A leucine on a short helix of the phosphocarrier protein HPr from Halanaerobiaceae lay at the centre of the site, with an isoleucine and a serine just before it and acidic residues on the strands nearby. Facing it was a helical minibinder of 94 residues. The structures and changes in binding described here all came from computation, and none was measured.

Target sequence: MKHLQQQVVEIRNKTGIHARSASTLVQKANSFYSEISLVYEGKEADAKSILAVMSLGIDYGREVVVKAEGEDEEFAIKTLTEFINDLEDGE

Starting binder sequence: MSRDKRILLNVFAKLMNIVEEIMRIKEGEASERNIRRLRELKREMERYYRILGEVTDPELRDVRRMLVDDIRYLKGNIDRIIRRFRREMRRRRQ

Folding the sequences together gives this model.
């Protein structure tokens, strides 16, 4: 069985990934051993850094790529993708 | 707005600019110029780390800690980028 190394996710919540959602995403990313990055509009940021994630300015109606490499990469991608997909407005 | 909150907001804005430049350099050419710039950015982050030490408002403690921890983490990232750049430059010379 092949490991998933990346997944494209559409940003469906109106606020995107800012402040509180970025903090939660970073906390989840830090719980994994894998290296994890987010790719947004040609920029790649370390998902374990709140400053890097905030600097991407991930907005509604765009796509982000979640990348993970490491022993728990599949679980990391699944968890972070589900988090992004489940975001609600105001988060 | 309190003095401590102004400090945090200013530091946050400056650190965001630094991180954006690190991300751009990471994807750029492995060169001595870029290594020197990364070292300058690391020193700038160390200055902001010290400025954050001036924030004592207990209501801002969690935000300050998050920024301090992120600076430490990002300095590690810079070191890794520099090591990768040096490896790439050695390969080109061989």
């Amino acid at each position: 069985m092949k490991h998933l190394q990346q997944q494209v996710v559409e940003i469906r919540n109106k606020t995107g990934i800012h402040a509180r959602s970025a903090s939660t995403l970073v906390q989840k990313a830090n719980s994994f051993y894998s290296e994890i990055s987010l790719v947004y509009e040609g920029k790649e940021a370390d998902a374990k850094s709140i400053l890097a994630v905030m600097s991407l300015g991930i907005d509604y109606g765009r796509e982000v790529v979640v990348k993970a490499e490491g022993e728990d990469e599949e679980f990391a991608i699944k968890t972070l993708t589900e988090f992004i997909n489940d975001l609600e407005d105001g988060e | 707005m309190s003095r401590d909150k102004r400090i945090l907001l200013n530091v946050f804005a400056k650190l965001m600019n630094i991180v954006e430049e690190i991300m751009r350099i990471k994807e750029g050419e492995a060169s001595e110029r870029n290594i020197r710039r990364l070292r300058e950015l690391k020193r700038e982050m160390e200055r902001y780390y010290r400025i954050l030490g001036e924030v004592t408002d207990p209501e801002l403690r969690d935000v300050r800690r998050m920024l301090v921890d992120d600076i430490r983490y990002l300095k590690g990232n810079i070191d890794r980028i520099i090591r990768r750049f040096r490896r790439e430059m050695r390969r080109r010379r061989q």

The central residue was the target's Leu51. The binder enclosed it with Phe12, Leu15, Met16 and Val19 from helix 1, and Leu67, Asp70 and Leu74 from helix 3. Further along helix 3, Tyr73 and Asn77 hydrogen-bonded to the target's Asp46. Every replacement was made in the binder, and each trial was built on and compared with the best design so far, called the reference.

In the first trial, under E27K, M66A and D70E, predicted affinity moved downward. Glu27 had sat near the target's like-charged Glu44, Met66 had covered its Ile50, and Asp70 had hydrogen-bonded to Ser49 and the backbone of Ile50 and Leu51. The variant could not be placed reliably. Alanine may have left Ile50 exposed, but the three effects could not be separated.

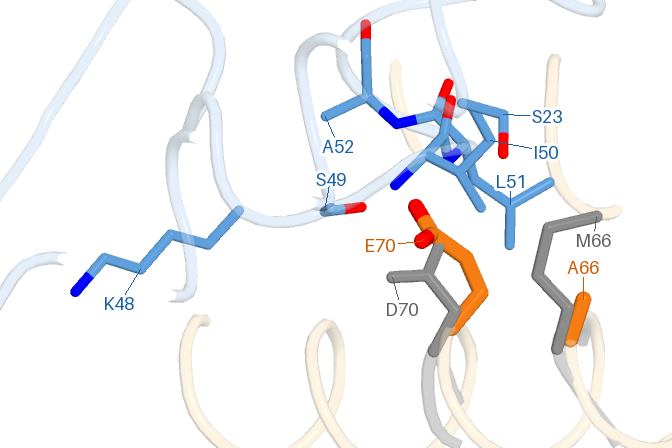
D70E and M66A laid onto the earlier pose near target Ser49, Ile50 and Leu51, with old side chains gray, new ones orange and target residues blue. These views use one predicted model apiece and draw its polar contacts as dashes; a bond that most other predictions lack is treated as absent in the text.

For N77K alone, the predicted verdict was an impaired binder. Lysine might have been expected to turn the hydrogen bond between Asn77 and the target's Asp46 into a salt bridge, but no dependable pose emerged, and the contacts left the loss unexplained.

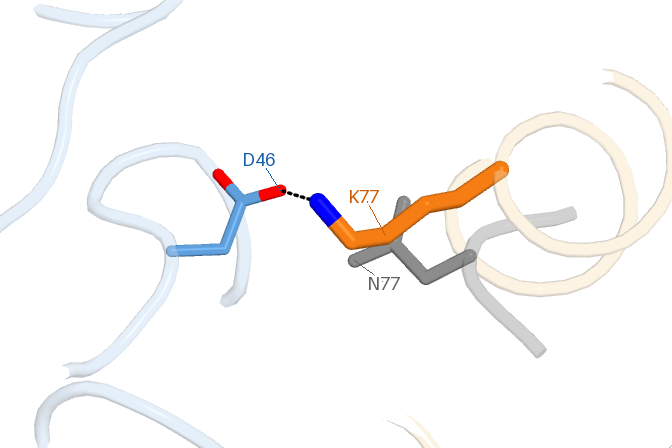
N77K beside target Asp46.

The L15I, M16V and E27D mutant was expected to bind less avidly than the reference. Leu15 and Met16 had lain against the target's Leu51, with Met16 also reaching Met54 and Ser55. The new pose was uncertain. Isoleucine and valine branch close to the backbone and may have fitted less well, while aspartate kept the negative charge at position 27.

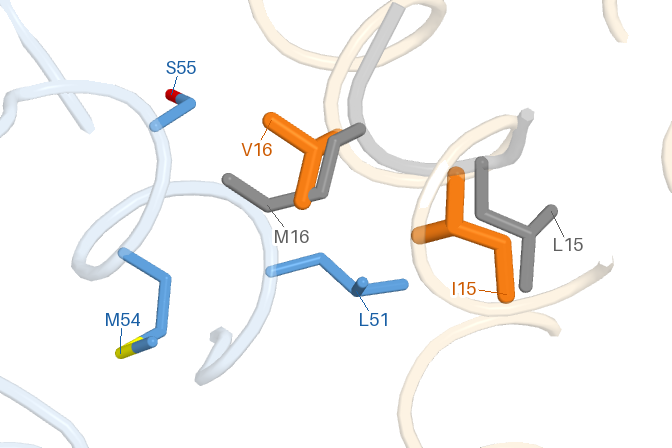
M16V and L15I laid onto the earlier pose near target Leu51, Met54 and Ser55.

With M16L, V19L and D70Y in place, predicted binding fell steeply. Met16 and Val19 had formed part of the wall around the target's Leu51, and Asp70 had bonded to the backbone at the start of its helix. Backbone NH groups at such a site suit a carboxylate, so a bulky tyrosine was a plausible cause, though it was not tested alone and the pose was unresolved.

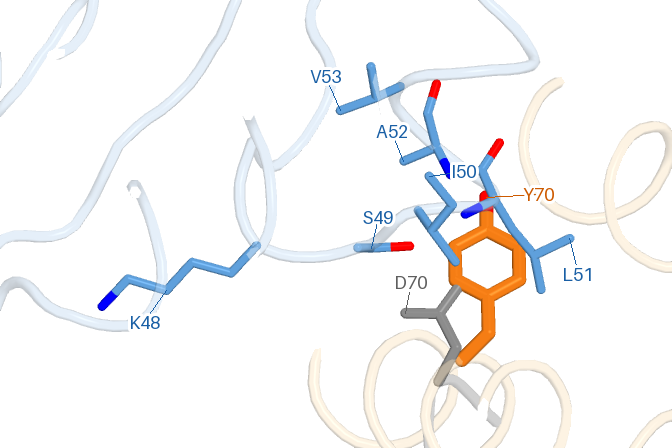
D70Y laid onto the earlier pose near target Ser49, Ile50 and Leu51.

The predicted outcome of E20F, L67I and L74I was a loss of binding. Glu20 had rested against the target's Ser55, both leucines against Leu51, and Leu74 against Ser49 as well. No trustworthy pose showed whether the new ring or the altered branching was responsible. The starting design remained the reference.

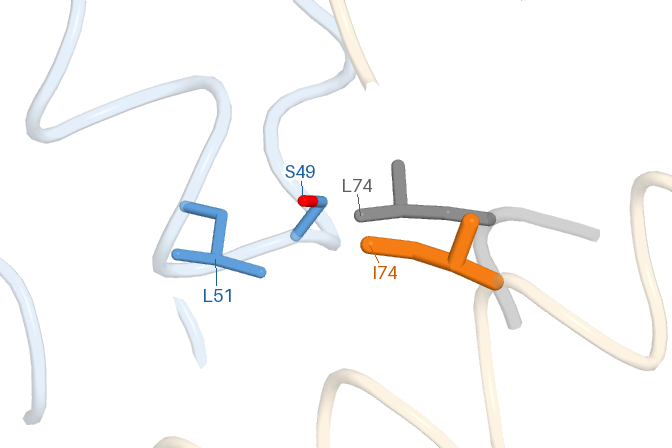
L74I beside target Ser49 and Leu51.

Under E27R, D70E and N77K, predicted affinity moved upward. Arg27 made no lasting contact but removed the like charge near the target's Glu44. Glu70 kept the aspartate's hydrogen bonds, and Lys77 formed a salt bridge with Asp46. The binder's unchanged Lys26 also paired with the target's Glu35, while helix 1 lost contacts from Met16 to Met54, Val19 to Leu51 and Glu20 to Ser55.

Better charge matching was a reasonable explanation, yet N77K had lost ground alone and D70E had been part of a losing set, so the credit belonged to the combination. All three replacements were carried into the new reference.

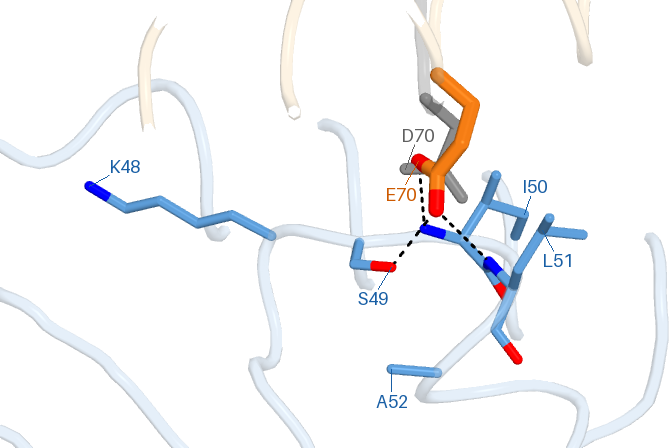
D70E beside target Ser49, Ile50 and Leu51.

For F12K, the predicted verdict was a greatly improved binder. Phenylalanine had touched the target's Leu51, and lysine did the same, with no new salt bridge at that position. Its flexible hydrocarbon stem may have covered the leucine while leaving the charged tip in water, but the contacts did not account for so large a gain. Lys12 was carried forward in the reference.

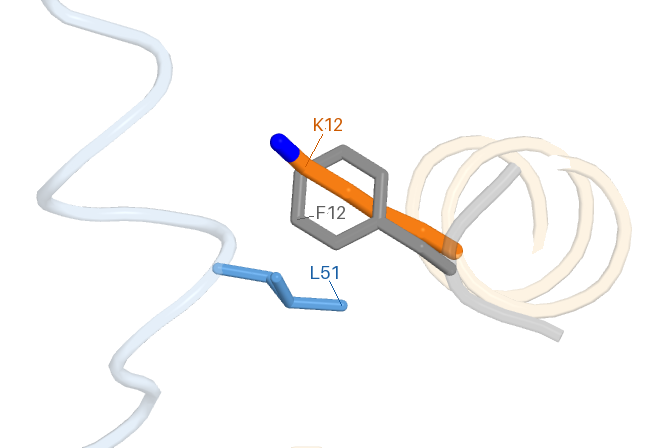
F12K beside target Leu51.

The K12V mutant was expected to bind far less avidly than this reference. Valine touched the target's Met54 and Ser55 as well as Leu51, but the binder had moved to a different pose. Wider contact was therefore no sign of a better fit. Together with the phenylalanine result, this suggested that hydrophobicity alone was not what position 12 needed.

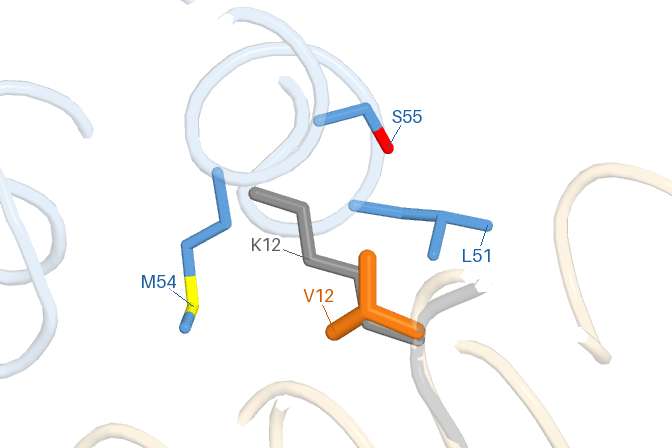
K12V near target Leu51, Met54 and Ser55, with the old binder laid onto the new pose.

With E70G in place, predicted binding fell sharply, and the binder had no well-defined position. Glycine removed the side chain that had hydrogen-bonded to the target's Ser49 and the backbone of Ile50 and Leu51, and it also tends to loosen a helix. This lone replacement pointed to Glu70 as an anchor.

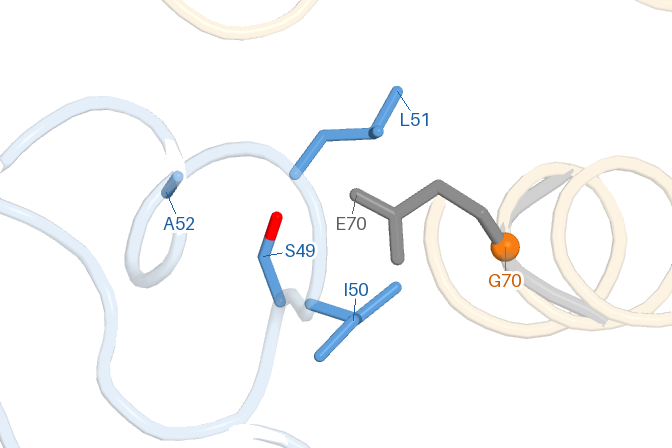
E70G laid onto the earlier pose near target Ser49, Ile50 and Leu51.

The predicted outcome of R72E was no real change in binding. Neither arginine nor glutamate engaged the target persistently, which probably explained why a charge reversal on helix 3 mattered so little. The reference kept Arg72.

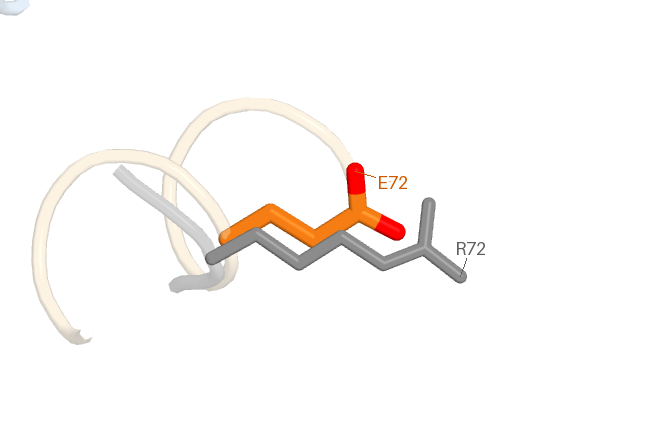
R72E, with no target residue close enough to be drawn.

Under Y73L, predicted affinity moved far downward. Tyr73 had hydrogen-bonded to the target's Asp46 and lain along Lys48 and Ser49 in the adjoining loop. Leucine offered neither a hydroxyl nor a flat ring, and with the pose in doubt, either loss could have mattered.

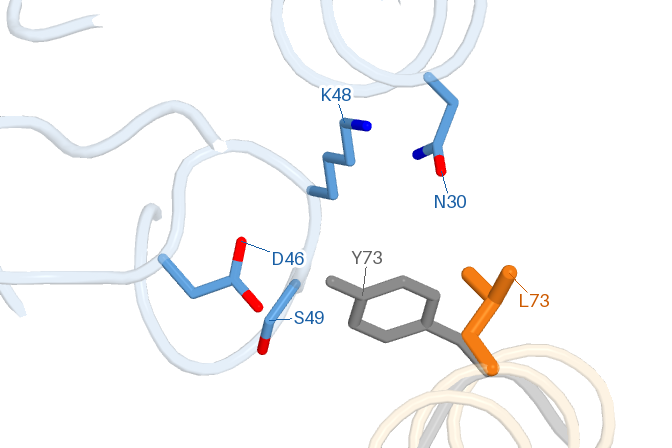
Y73L laid onto the earlier pose near target Asp46, Lys48 and Ser49.

For K26Y, E70M and Y73E, the predicted verdict was a severely impaired binder, with no clear placement. The set gave up the salt bridge from Lys26 to the target's Glu35 and the carboxylate at Ser49. It also put a negative charge where Tyr73 had bonded to Asp46. Any of these could have contributed.

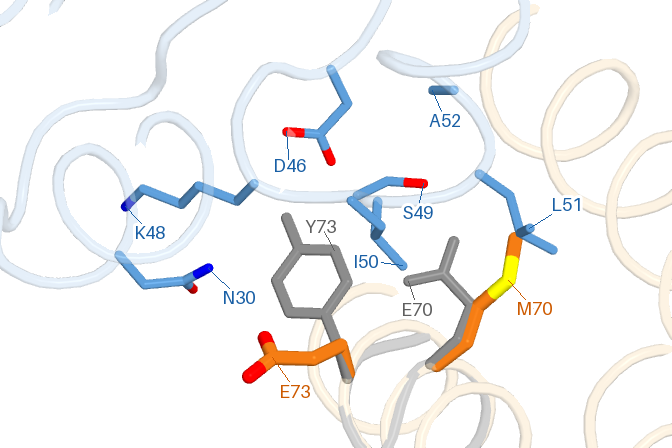
E70M and Y73E laid onto the earlier pose near target Asp46, Lys48, Ser49 and Leu51.

The K26R, M66Y and E70L mutant was expected to bind much less avidly than the reference. Arginine preserved the charge that had paired with the target's Glu35, and tyrosine added bulk where Met66 had met Ile50. Leucine could not make the hydrogen bonds of Glu70, which made it the likeliest cause, although the unsettled pose could not confirm this.

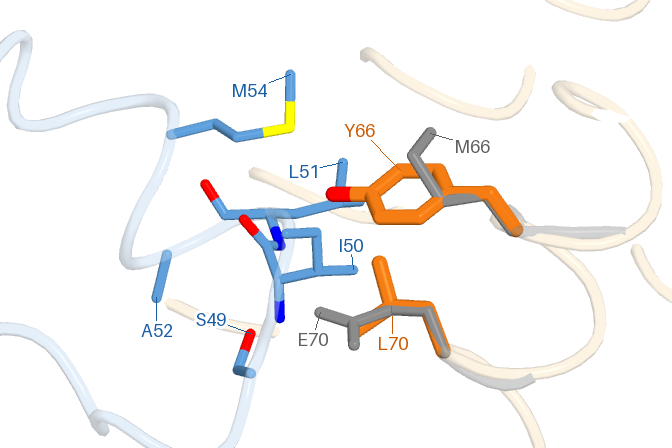
E70L and M66Y laid onto the earlier pose near target Ser49, Ile50, Leu51 and Met54.

With M16S, M66W and Y73W in place, predicted binding fell heavily. Small, polar serine replaced a methionine that had covered the target's Leu51, while large indole rings took over the positions facing Ile50 and Asp46. A gap and crowding were both possible, but the modelled complex was too uncertain to tell.

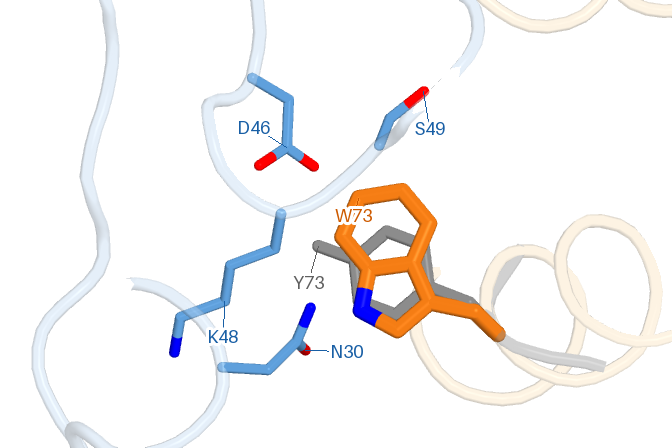
Y73W laid onto the earlier pose near target Asp46, Lys48 and Ser49.

The predicted outcome of N34H, M45L and R65Q was essentially unchanged binding. Positions 34 and 45 on the binder's helix 2 and position 65 on helix 3 had no stable contact with the target before or after, consistent with their tolerance. None of these replacements was kept.

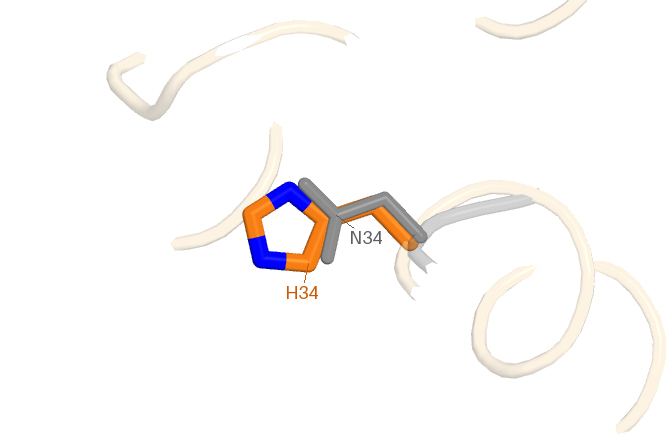
N34H, with no target residue near enough to be shown.

Under E70K, predicted affinity moved steeply downward, and no convincing pose remained. Lysine had the length, but its ammonium group donates hydrogen bonds, whereas the backbone NH groups of the target's Ile50 and Leu51 call for an acceptor. As with glycine, the loss of the carboxylate was the probable reason.

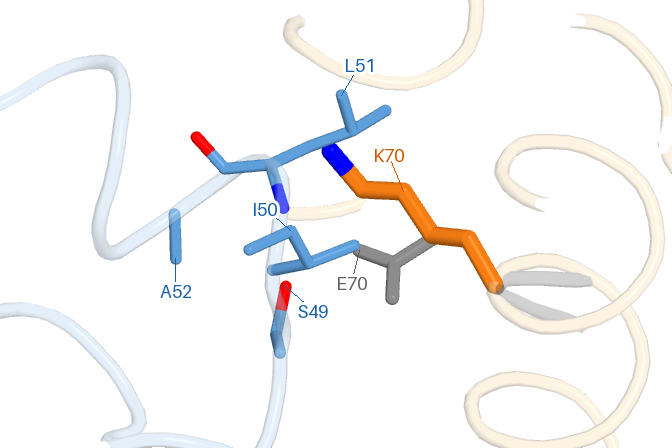
E70K laid onto the earlier pose near target Ser49, Ile50 and Leu51.

For K12I, M16Y and M66F, the predicted verdict was a badly impaired binder. Lys12 and Met16 had flanked the target's Leu51, and Met66 had met Ile50. Three flexible chains gave way to a branched one and two rings, and the binder's position became ambiguous. Isoleucine recalled the earlier valine at position 12, though the rings may have shared the blame.

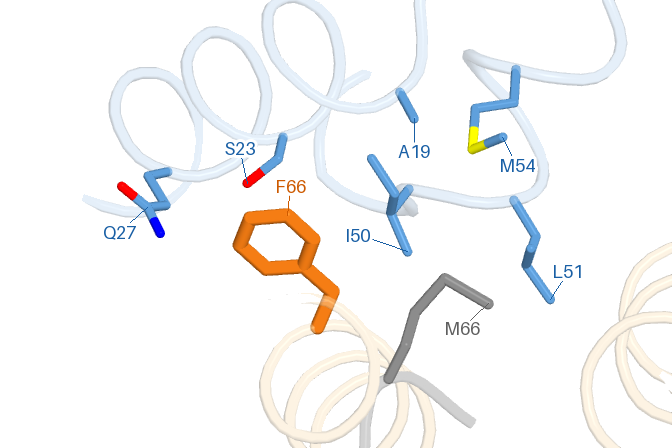
M66F near target Ile50, Leu51 and Met54.

The best design overall was thus the one carrying F12K, E27R, D70E and N77K, predicted to bind far better than the starting binder. Its interface was modelled with confidence, and in it Arg27 formed a salt bridge with the target's Glu44.

Final binder sequence: MSRDKRILLNVKAKLMNIVEEIMRIKRGEASERNIRRLRELKREMERYYRILGEVTDPELRDVRRMLVDEIRYLKGKIDRIIRRFRREMRRRRQ

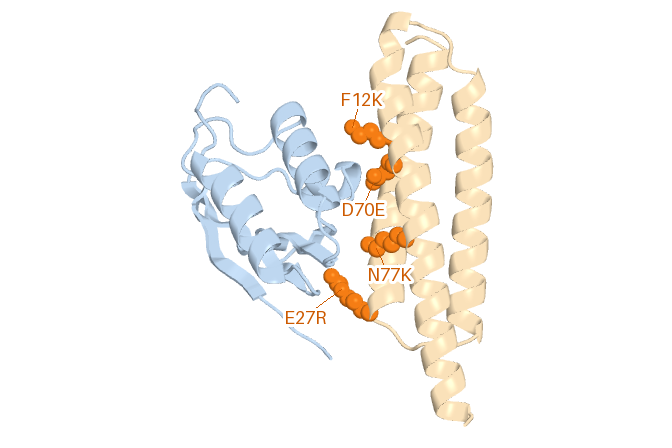
The whole final complex, with the target pale blue, the binder pale orange and the side chains that differ from the start as orange spheres.

Against this target, the predictions favored a carboxylate at binder position 70 to meet Ser49 and the backbone of Ile50 and Leu51, and a tyrosine at 73 to bond with Asp46 and lie along the loop. At position 12, beside the target's Leu51, they strongly preferred lysine to phenylalanine or valine. The binder's Leu15, Met16, Val19, Met66 and Leu67 supplied aliphatic cover for Ile50, Leu51 and Ala52, and every set that altered them fared worse, although none was tested singly. Positive side chains at 26, 27 and 77 matched the target's Glu35, Glu44 and Asp46, with lysine at 77 favored only in combination.

The predictions argued against giving up the acid at 70 or the tyrosine at 73 and, more tentatively, against putting bulky rings or β-branched residues in place of the methionines and leucines around the target's Ile50 and Leu51. The replacements tried away from the interface made no appreciable difference.